# Refining a nanobody against acyl carrier protein

The target is an acyl carrier protein from Alphaproteobacteria, a small acidic protein that carries growing fatty acid chains. Its site combines a helical face with neighboring loops, where hydrophobic side chains lie among carboxylates.

Target sequence: MASVEEEIYDIVSDKADVPREKLEREARLDDLEIESLDIVEIIFAIEEKFDIQIPYNANDQEMEFETVGHVVDAVKKVIEEQT

Starting nanobody: QVQLVESGGGLVQPGGSLRLSCAASGFPPGEFSNYIMGWFRQAPGQGLEAVAAIDGSGGRAYYADSVKGRFTISRDNSKNTLYLQMNSLRAEDTAVYYCAAKDPGKGKYRVTFDYWGQGTLVTVSS

Predicted starting complex, target first:
Amino acid sequence: MASVEEEIYDIVSDKADVPREKLEREARLDDLEIESLDIVEIIFAIEEKFDIQIPYNANDQEMEFETVGHVVDAVKKVIEEQT
Amino acid sequence: QVQLVESGGGLVQPGGSLRLSCAASGFPPGEFSNYIMGWFRQAPGQGLEAVAAIDGSGGRAYYADSVKGRFTISRDNSKNTLYLQMNSLRAEDTAVYYCAAKDPGKGKYRVTFDYWGQGTLVTVSS
Repeated sequence: MASVEEEIYDIVSDKADVPREKLEREARLDDLEIESLDIVEIIFAIEEKFDIQIPYNANDQEMEFETVGHVVDAVKKVIEEQT
Repeated sequence: QVQLVESGGGLVQPGGSLRLSCAASGFPPGEFSNYIMGWFRQAPGQGLEAVAAIDGSGGRAYYADSVKGRFTISRDNSKNTLYLQMNSLRAEDTAVYYCAAKDPGKGKYRVTFDYWGQGTLVTVSS
């Protein structure tokens, strides 16, 4: 069984075309050359994979990431809140 | 003051087609092409679901798996307009569809879309 973290790495690798071996919690998104549209695509794929709804509205709960670990942690929190 | 206005919604039978438009206004000249644009939808009693997104130039597009192969997002930057061509419509596509704009310059790795339209209703029913 793949963990939530490992499944997110698979999605990031696939959608952003990043070598899987470069993905770790401390990896910075800008060092991986991930583009803004890649983030949108990754989040769409995460929502479908885990059957969750990530907030896209600007007003109250802005989600902004610096590292792959930030993405993992934010997704785990949303999964816990919506299950 | 940026405004997004959706149009083209309506009642259609399963298997039918609709084309949604989103007219953008209030951008400084030439700046519409800086924004990632997206379509989102909300079915009655459901949360907001991402449908599709397209980069500023129109060169790359992404689709939710549920609509892949049936929906096409496109944009015409000369007209400040975003489109969603919806084919092979199903009852589960019934929703209010929203146009949204994201400024990558406000934080490259933000999830948030900065501007939203008021929505257009699509009903797929026999």

None of these binders has been made or tested; all structures and binding effects are predictions. Numbering is sequential along each chain and follows no antibody scheme. Every replacement is made in the template, meaning the best binder so far, which changes only when a variant surpasses it.

1. The first variant changes I to S at position 36 in CDR1, and G to N at 107 and Y to I at 109 in CDR3. The predicted verdict is strongly detrimental. Binder Y109 hydrogen-bonds to the backbone of target L29, D30 and I34; isoleucine, with no hydroxyl, loses these bonds and much of the packing. Serine also gives up packing against target S36 and L37, so the cost may be shared.

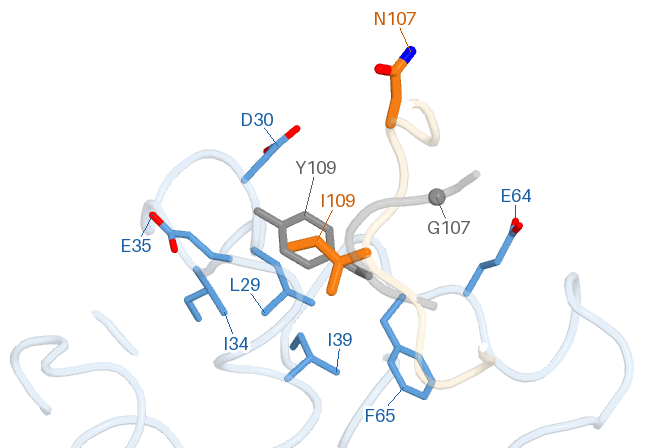
Y to I at 109 and G to N at 107 near target L29, I34 and E64, with old side chains gray, new ones orange and target residues blue. Each close-up shows one of several predicted models, with close polar atoms joined by dashes; a bond that most other predictions lack is treated as absent in the text.

2. For Y to N at position 62 in CDR2 and P to V at 104 in CDR3, the computed outcome is a gain. Asparagine lies against target E41 and F44 as tyrosine does, while valine turns a glancing contact with target S36 into packing. Either may help, and both enter the template.

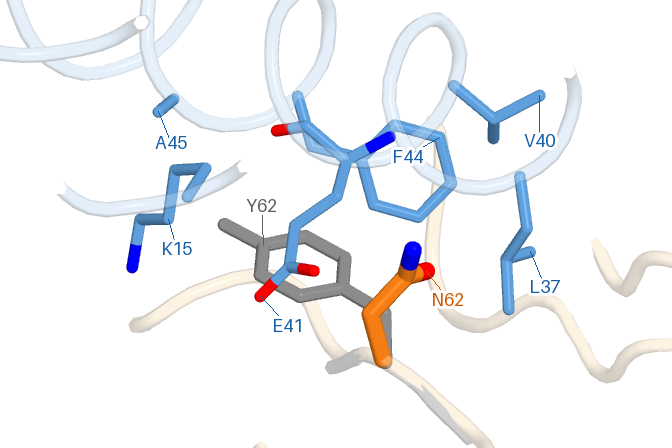
Y to N at 62 beside target E41 and F44.

3. With D to N at position 55 and A to V at 61, both in CDR2, the modelled hold is looser than the template's. Both new side chains merely graze target L37, and binder N62 loses its packing against target F44, which may contribute.

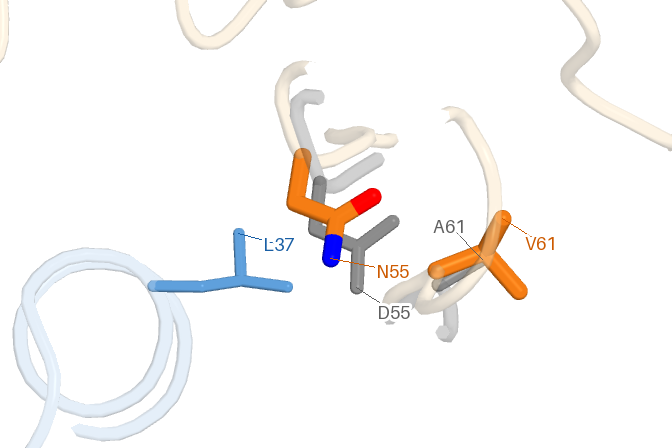
D to N at 55 and A to V at 61 beside target L37.

4. Carrying D to L at position 55, K to S at 102 and Y to V at 109, the binder is expected to fall far below the template. No reliable bound structure emerges, so the new contacts are unknown. Removing the tyrosine's hydrogen bonds is a plausible cause.

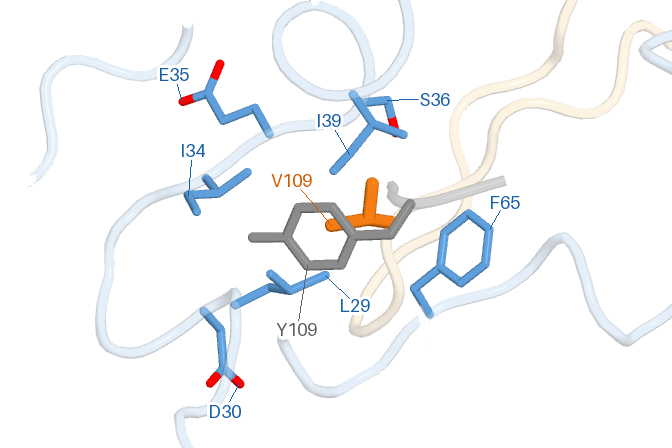
Y to V at 109 with target L29, D30 and I34.

5. The predicted effect of D to V at position 55, K to Q at 108 and Y to W at 109 is severely detrimental. Glutamine forfeits the salt bridge to target E35. Tryptophan reaches target V71 but makes none of the tyrosine's hydrogen bonds, suggesting that aromatic bulk alone is insufficient.

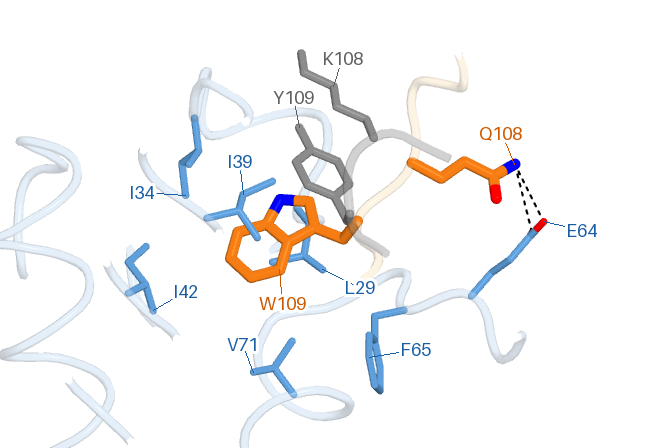
Y to W at 109 and K to Q at 108 near target L29, I39 and V71.

6. For R to N at position 60, R to Y at 110 and F to V at 113, the computed verdict is heavily unfavorable. The complex cannot be modelled with confidence. In the template, the arginines pair with target D38, E41 and E62, and the phenylalanine rests against target V40 and Y56, so both charge pairing and packing probably suffer.

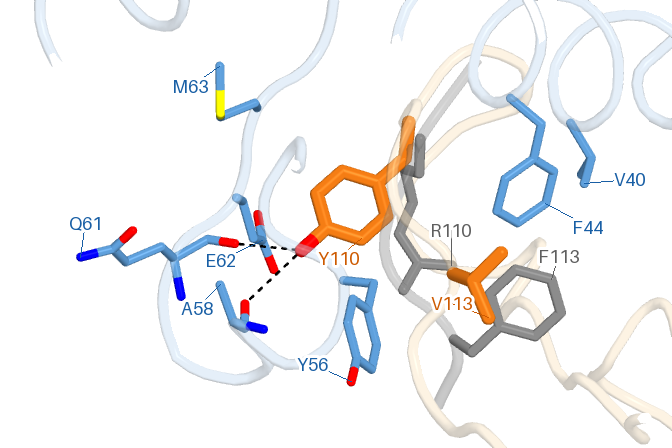
R to Y at 110 and F to V at 113 with target V40, Y56 and E62.

7. The outcome for S to A at position 33, N to Y at 62 and K to P at 106 is a predicted loss. Tyrosine meets the same target residues as asparagine, and the other two positions make no lasting contact. Binder K108 loses packing against target E35 and S36, perhaps because proline reshapes CDR3.

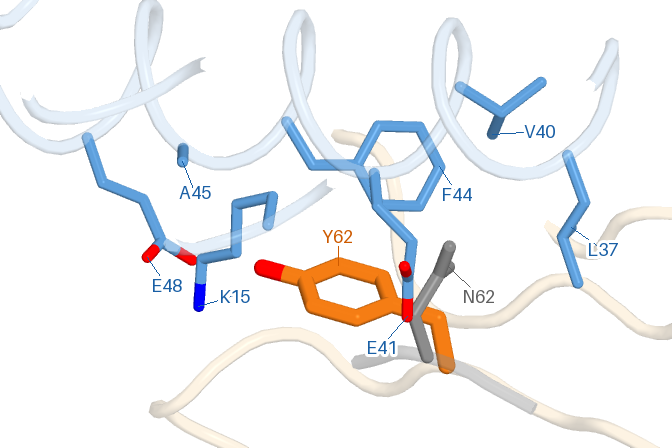
N to Y at 62 beside target E41 and F44.

8. With N to Y at position 62, K to P at 102 and K to G at 106, the modelled grip is much looser. Tyrosine adds a hydrogen bond to target E41, but target S36 loses its bond to binder position 102 and its packing with binder V104 and K108. Proline and glycine may disturb the loop's shape.

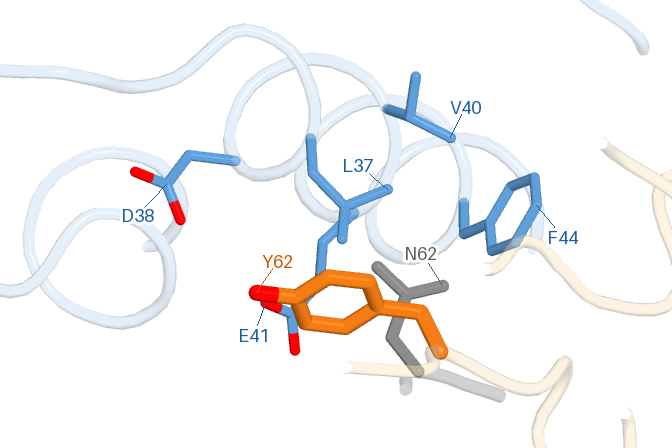
N to Y at 62 near target L37, E41 and F44.

9. Given R to K at position 60 and T to G at 112, the binder is expected to outbind the template. Lysine keeps the salt bridge to target D38 but not E41, and glycine drops a hydrogen bond to target E62. However, binder F113, D114 and W116 gain hydrogen bonds to target A58, N59 and N57, respectively, suggesting that glycine lets CDR3 settle against this loop. Both replacements are kept.

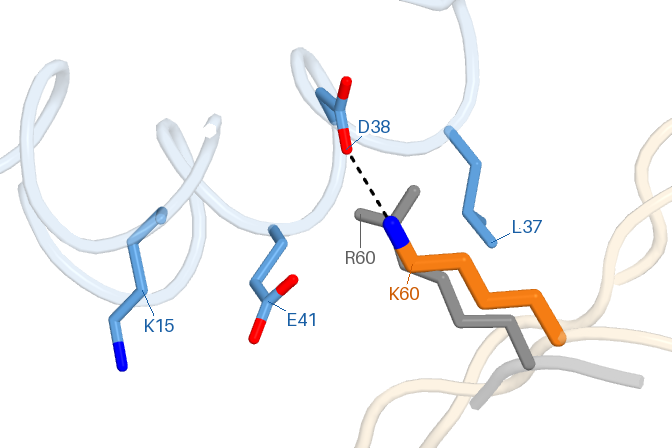
R to K at 60 beside target L37, D38 and E41.

10. The computed effect of K to R at position 60, N to Y at 62 and G to Y at 112 is detrimental. Arginine regains target E41, and binder Y112 hydrogen-bonds to target N59 and E64. These additions apparently fail to repay the lost backbone bond to target A58 and salt bridge to target E62.

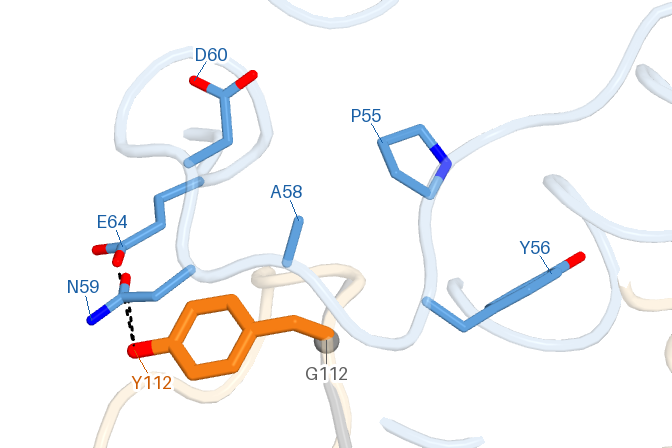
G to Y at 112 near target A58, N59 and E64.

11. For K to V at position 60 and V to Y at 111, the predicted verdict is strongly detrimental. Valine at 60 still touches target L37 but cannot pair with target D38. Tyrosine keeps the CDR3 contacts with target I43, Y56, M63 and F65 and adds I54, so any penalty for its bulk is not evident from the contacts.

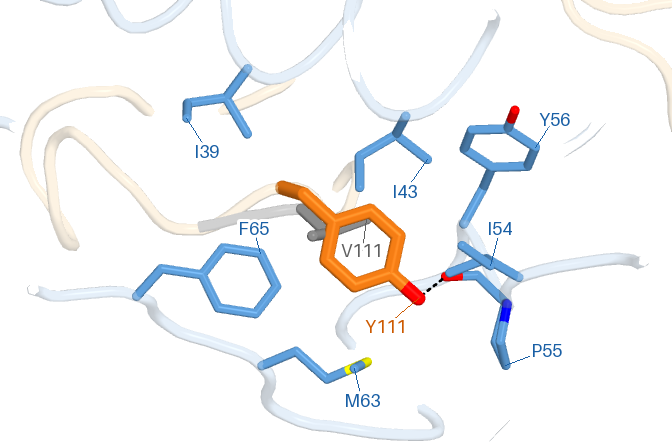
V to Y at 111 among target I43, I54, Y56, M63 and F65.

12. The outcome for Y to T at position 109 and G to F at 112 is a large computed loss. Phenylalanine adds packing along the target loop from Y56 to M63. Threonine, although it has a hydroxyl, seems too short to reproduce the tyrosine's bonds to target L29, D30 and I34. The salt bridge from binder K108 to target E35 also disappears.

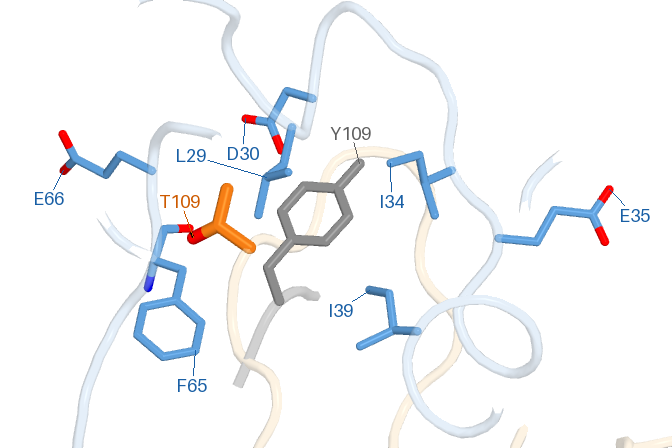
Y to T at 109 near target L29, I34 and F65.

13. With N to Y at position 62, G to S at 105 and G to T at 112, the predicted hold is looser. Tyrosine trades a hydrogen bond to the backbone of target L37 for contact with target F44, and serine finds no steady partner. The bonds to target N57, A58 and N59 gained in variant 9 vanish, supporting the proposed role of glycine at 112.

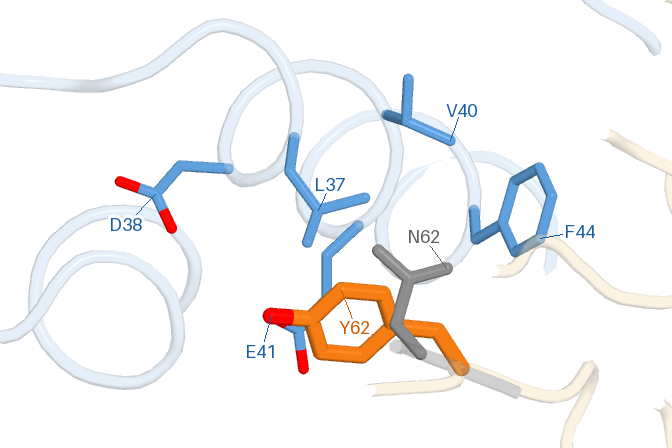
N to Y at 62 beside target L37, E41 and F44.

14. Bearing N to Y at position 62, K to P at 106 and G to T at 112, the binder is expected to trail the template badly. Tyrosine hydrogen-bonds to target E41 and threonine meets target Y56, but binder K108 loses its salt bridge and packing. As in variant 7, proline may displace this stretch of CDR3.

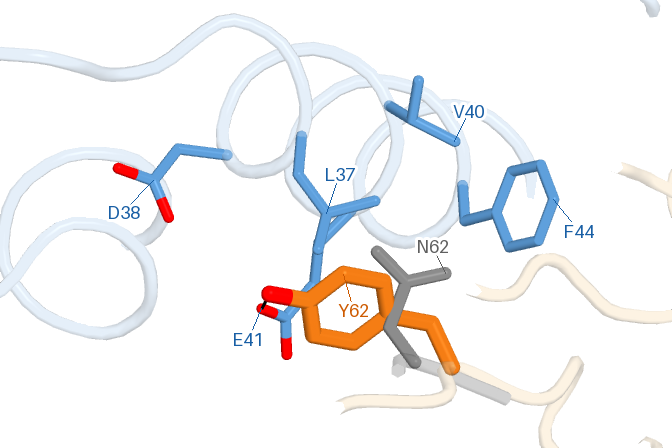
N to Y at 62 near target L37 and E41.

15. The predicted effect of K to L at position 102, G to S at 105 and G to K at 107 is favorable. Leucine surrenders the hydrogen bond to target S36 and only brushes target V40; the other two hardly engage. Binder V111, however, gains packing against target I39 and V40, so the benefit may be indirect. All three join the template.

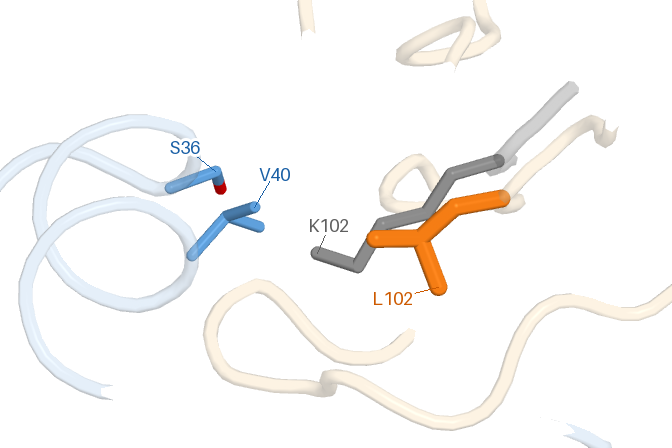
K to L at 102 beside target S36 and V40.

16. For G to Y at position 112 and F to I at 113, the computed verdict is sharply detrimental. Tyrosine only skims the target, while isoleucine retains the contacts with target Y56 but loses the backbone bond to target A58. Binder K108 also loses its bond to target S36, hinting at a wider shift.

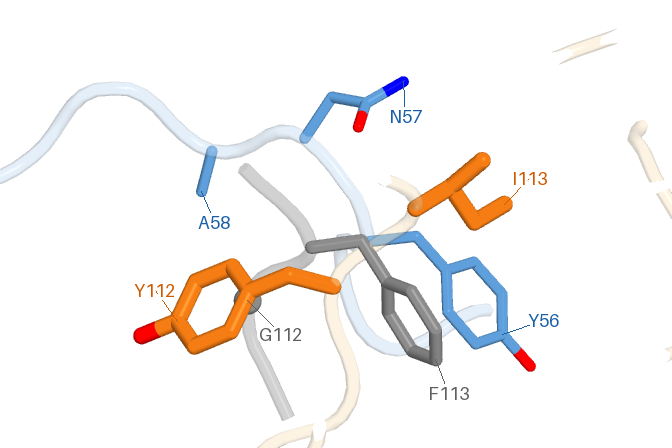
F to I at 113 and G to Y at 112 beside target Y56, N57 and A58.

17. The outcome for K to L at position 108 and Y to F at 109 is a large predicted loss. Leucine abandons target E35 and S36. Phenylalanine preserves much of the packing but lacks the hydroxyl that bonds to target L29, D30 and I34. Either polar loss could be responsible.

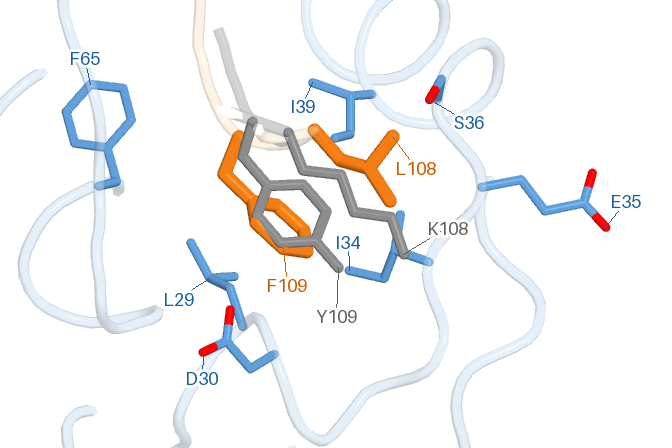
Y to F at 109 and K to L at 108 near target L29, D30, I34 and E35.

The best design is variant 15, predicted to bind far better than the starting nanobody, with a confidently modelled interface. It carries K60, N62, L102, V104, S105, K107 and G112.

Final sequence: QVQLVESGGGLVQPGGSLRLSCAASGFPPGEFSNYIMGWFRQAPGQGLEAVAAIDGSGGKANYADSVKGRFTISRDNSKNTLYLQMNSLRAEDTAVYYCAALDVSKKKYRVGFDYWGQGTLVTVSS

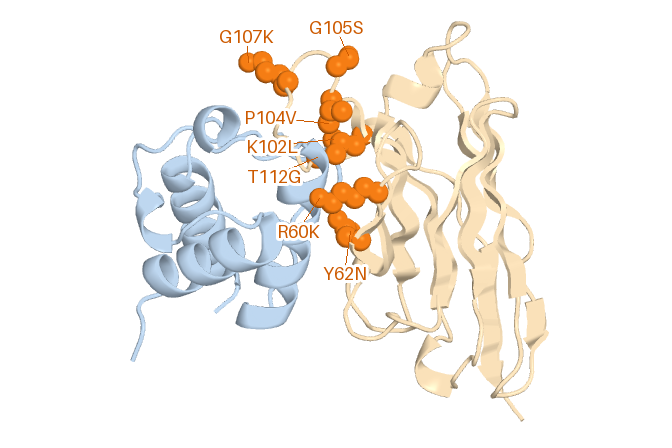
The final complex, with the target pale blue, the binder pale orange and side chains that differ from the start as orange spheres.

Because the replacements come in groups, preferences at single positions remain inferences. The predictions favor an interface carried by CDR3, with tyrosine at 109 supplying both a ring for the hydrophobic patch around target L29, I34 and I39 and a hydroxyl for the adjacent backbone. Every variant lacking it fares far worse. They also favor a compact hydrophobic residue at 111, glycine at 112 and phenylalanine at 113, a stretch whose backbone pairs with target Y56, A58 and M63.

Around this core, the favored binder places positive side chains at 60, 108 and 110, opposite target D38, E35 and E62, and asparagine rather than tyrosine at 62. The predictions argue against removing those charges, putting proline at 102 or 106, or enlarging position 112, even when the new side chain adds contacts of its own.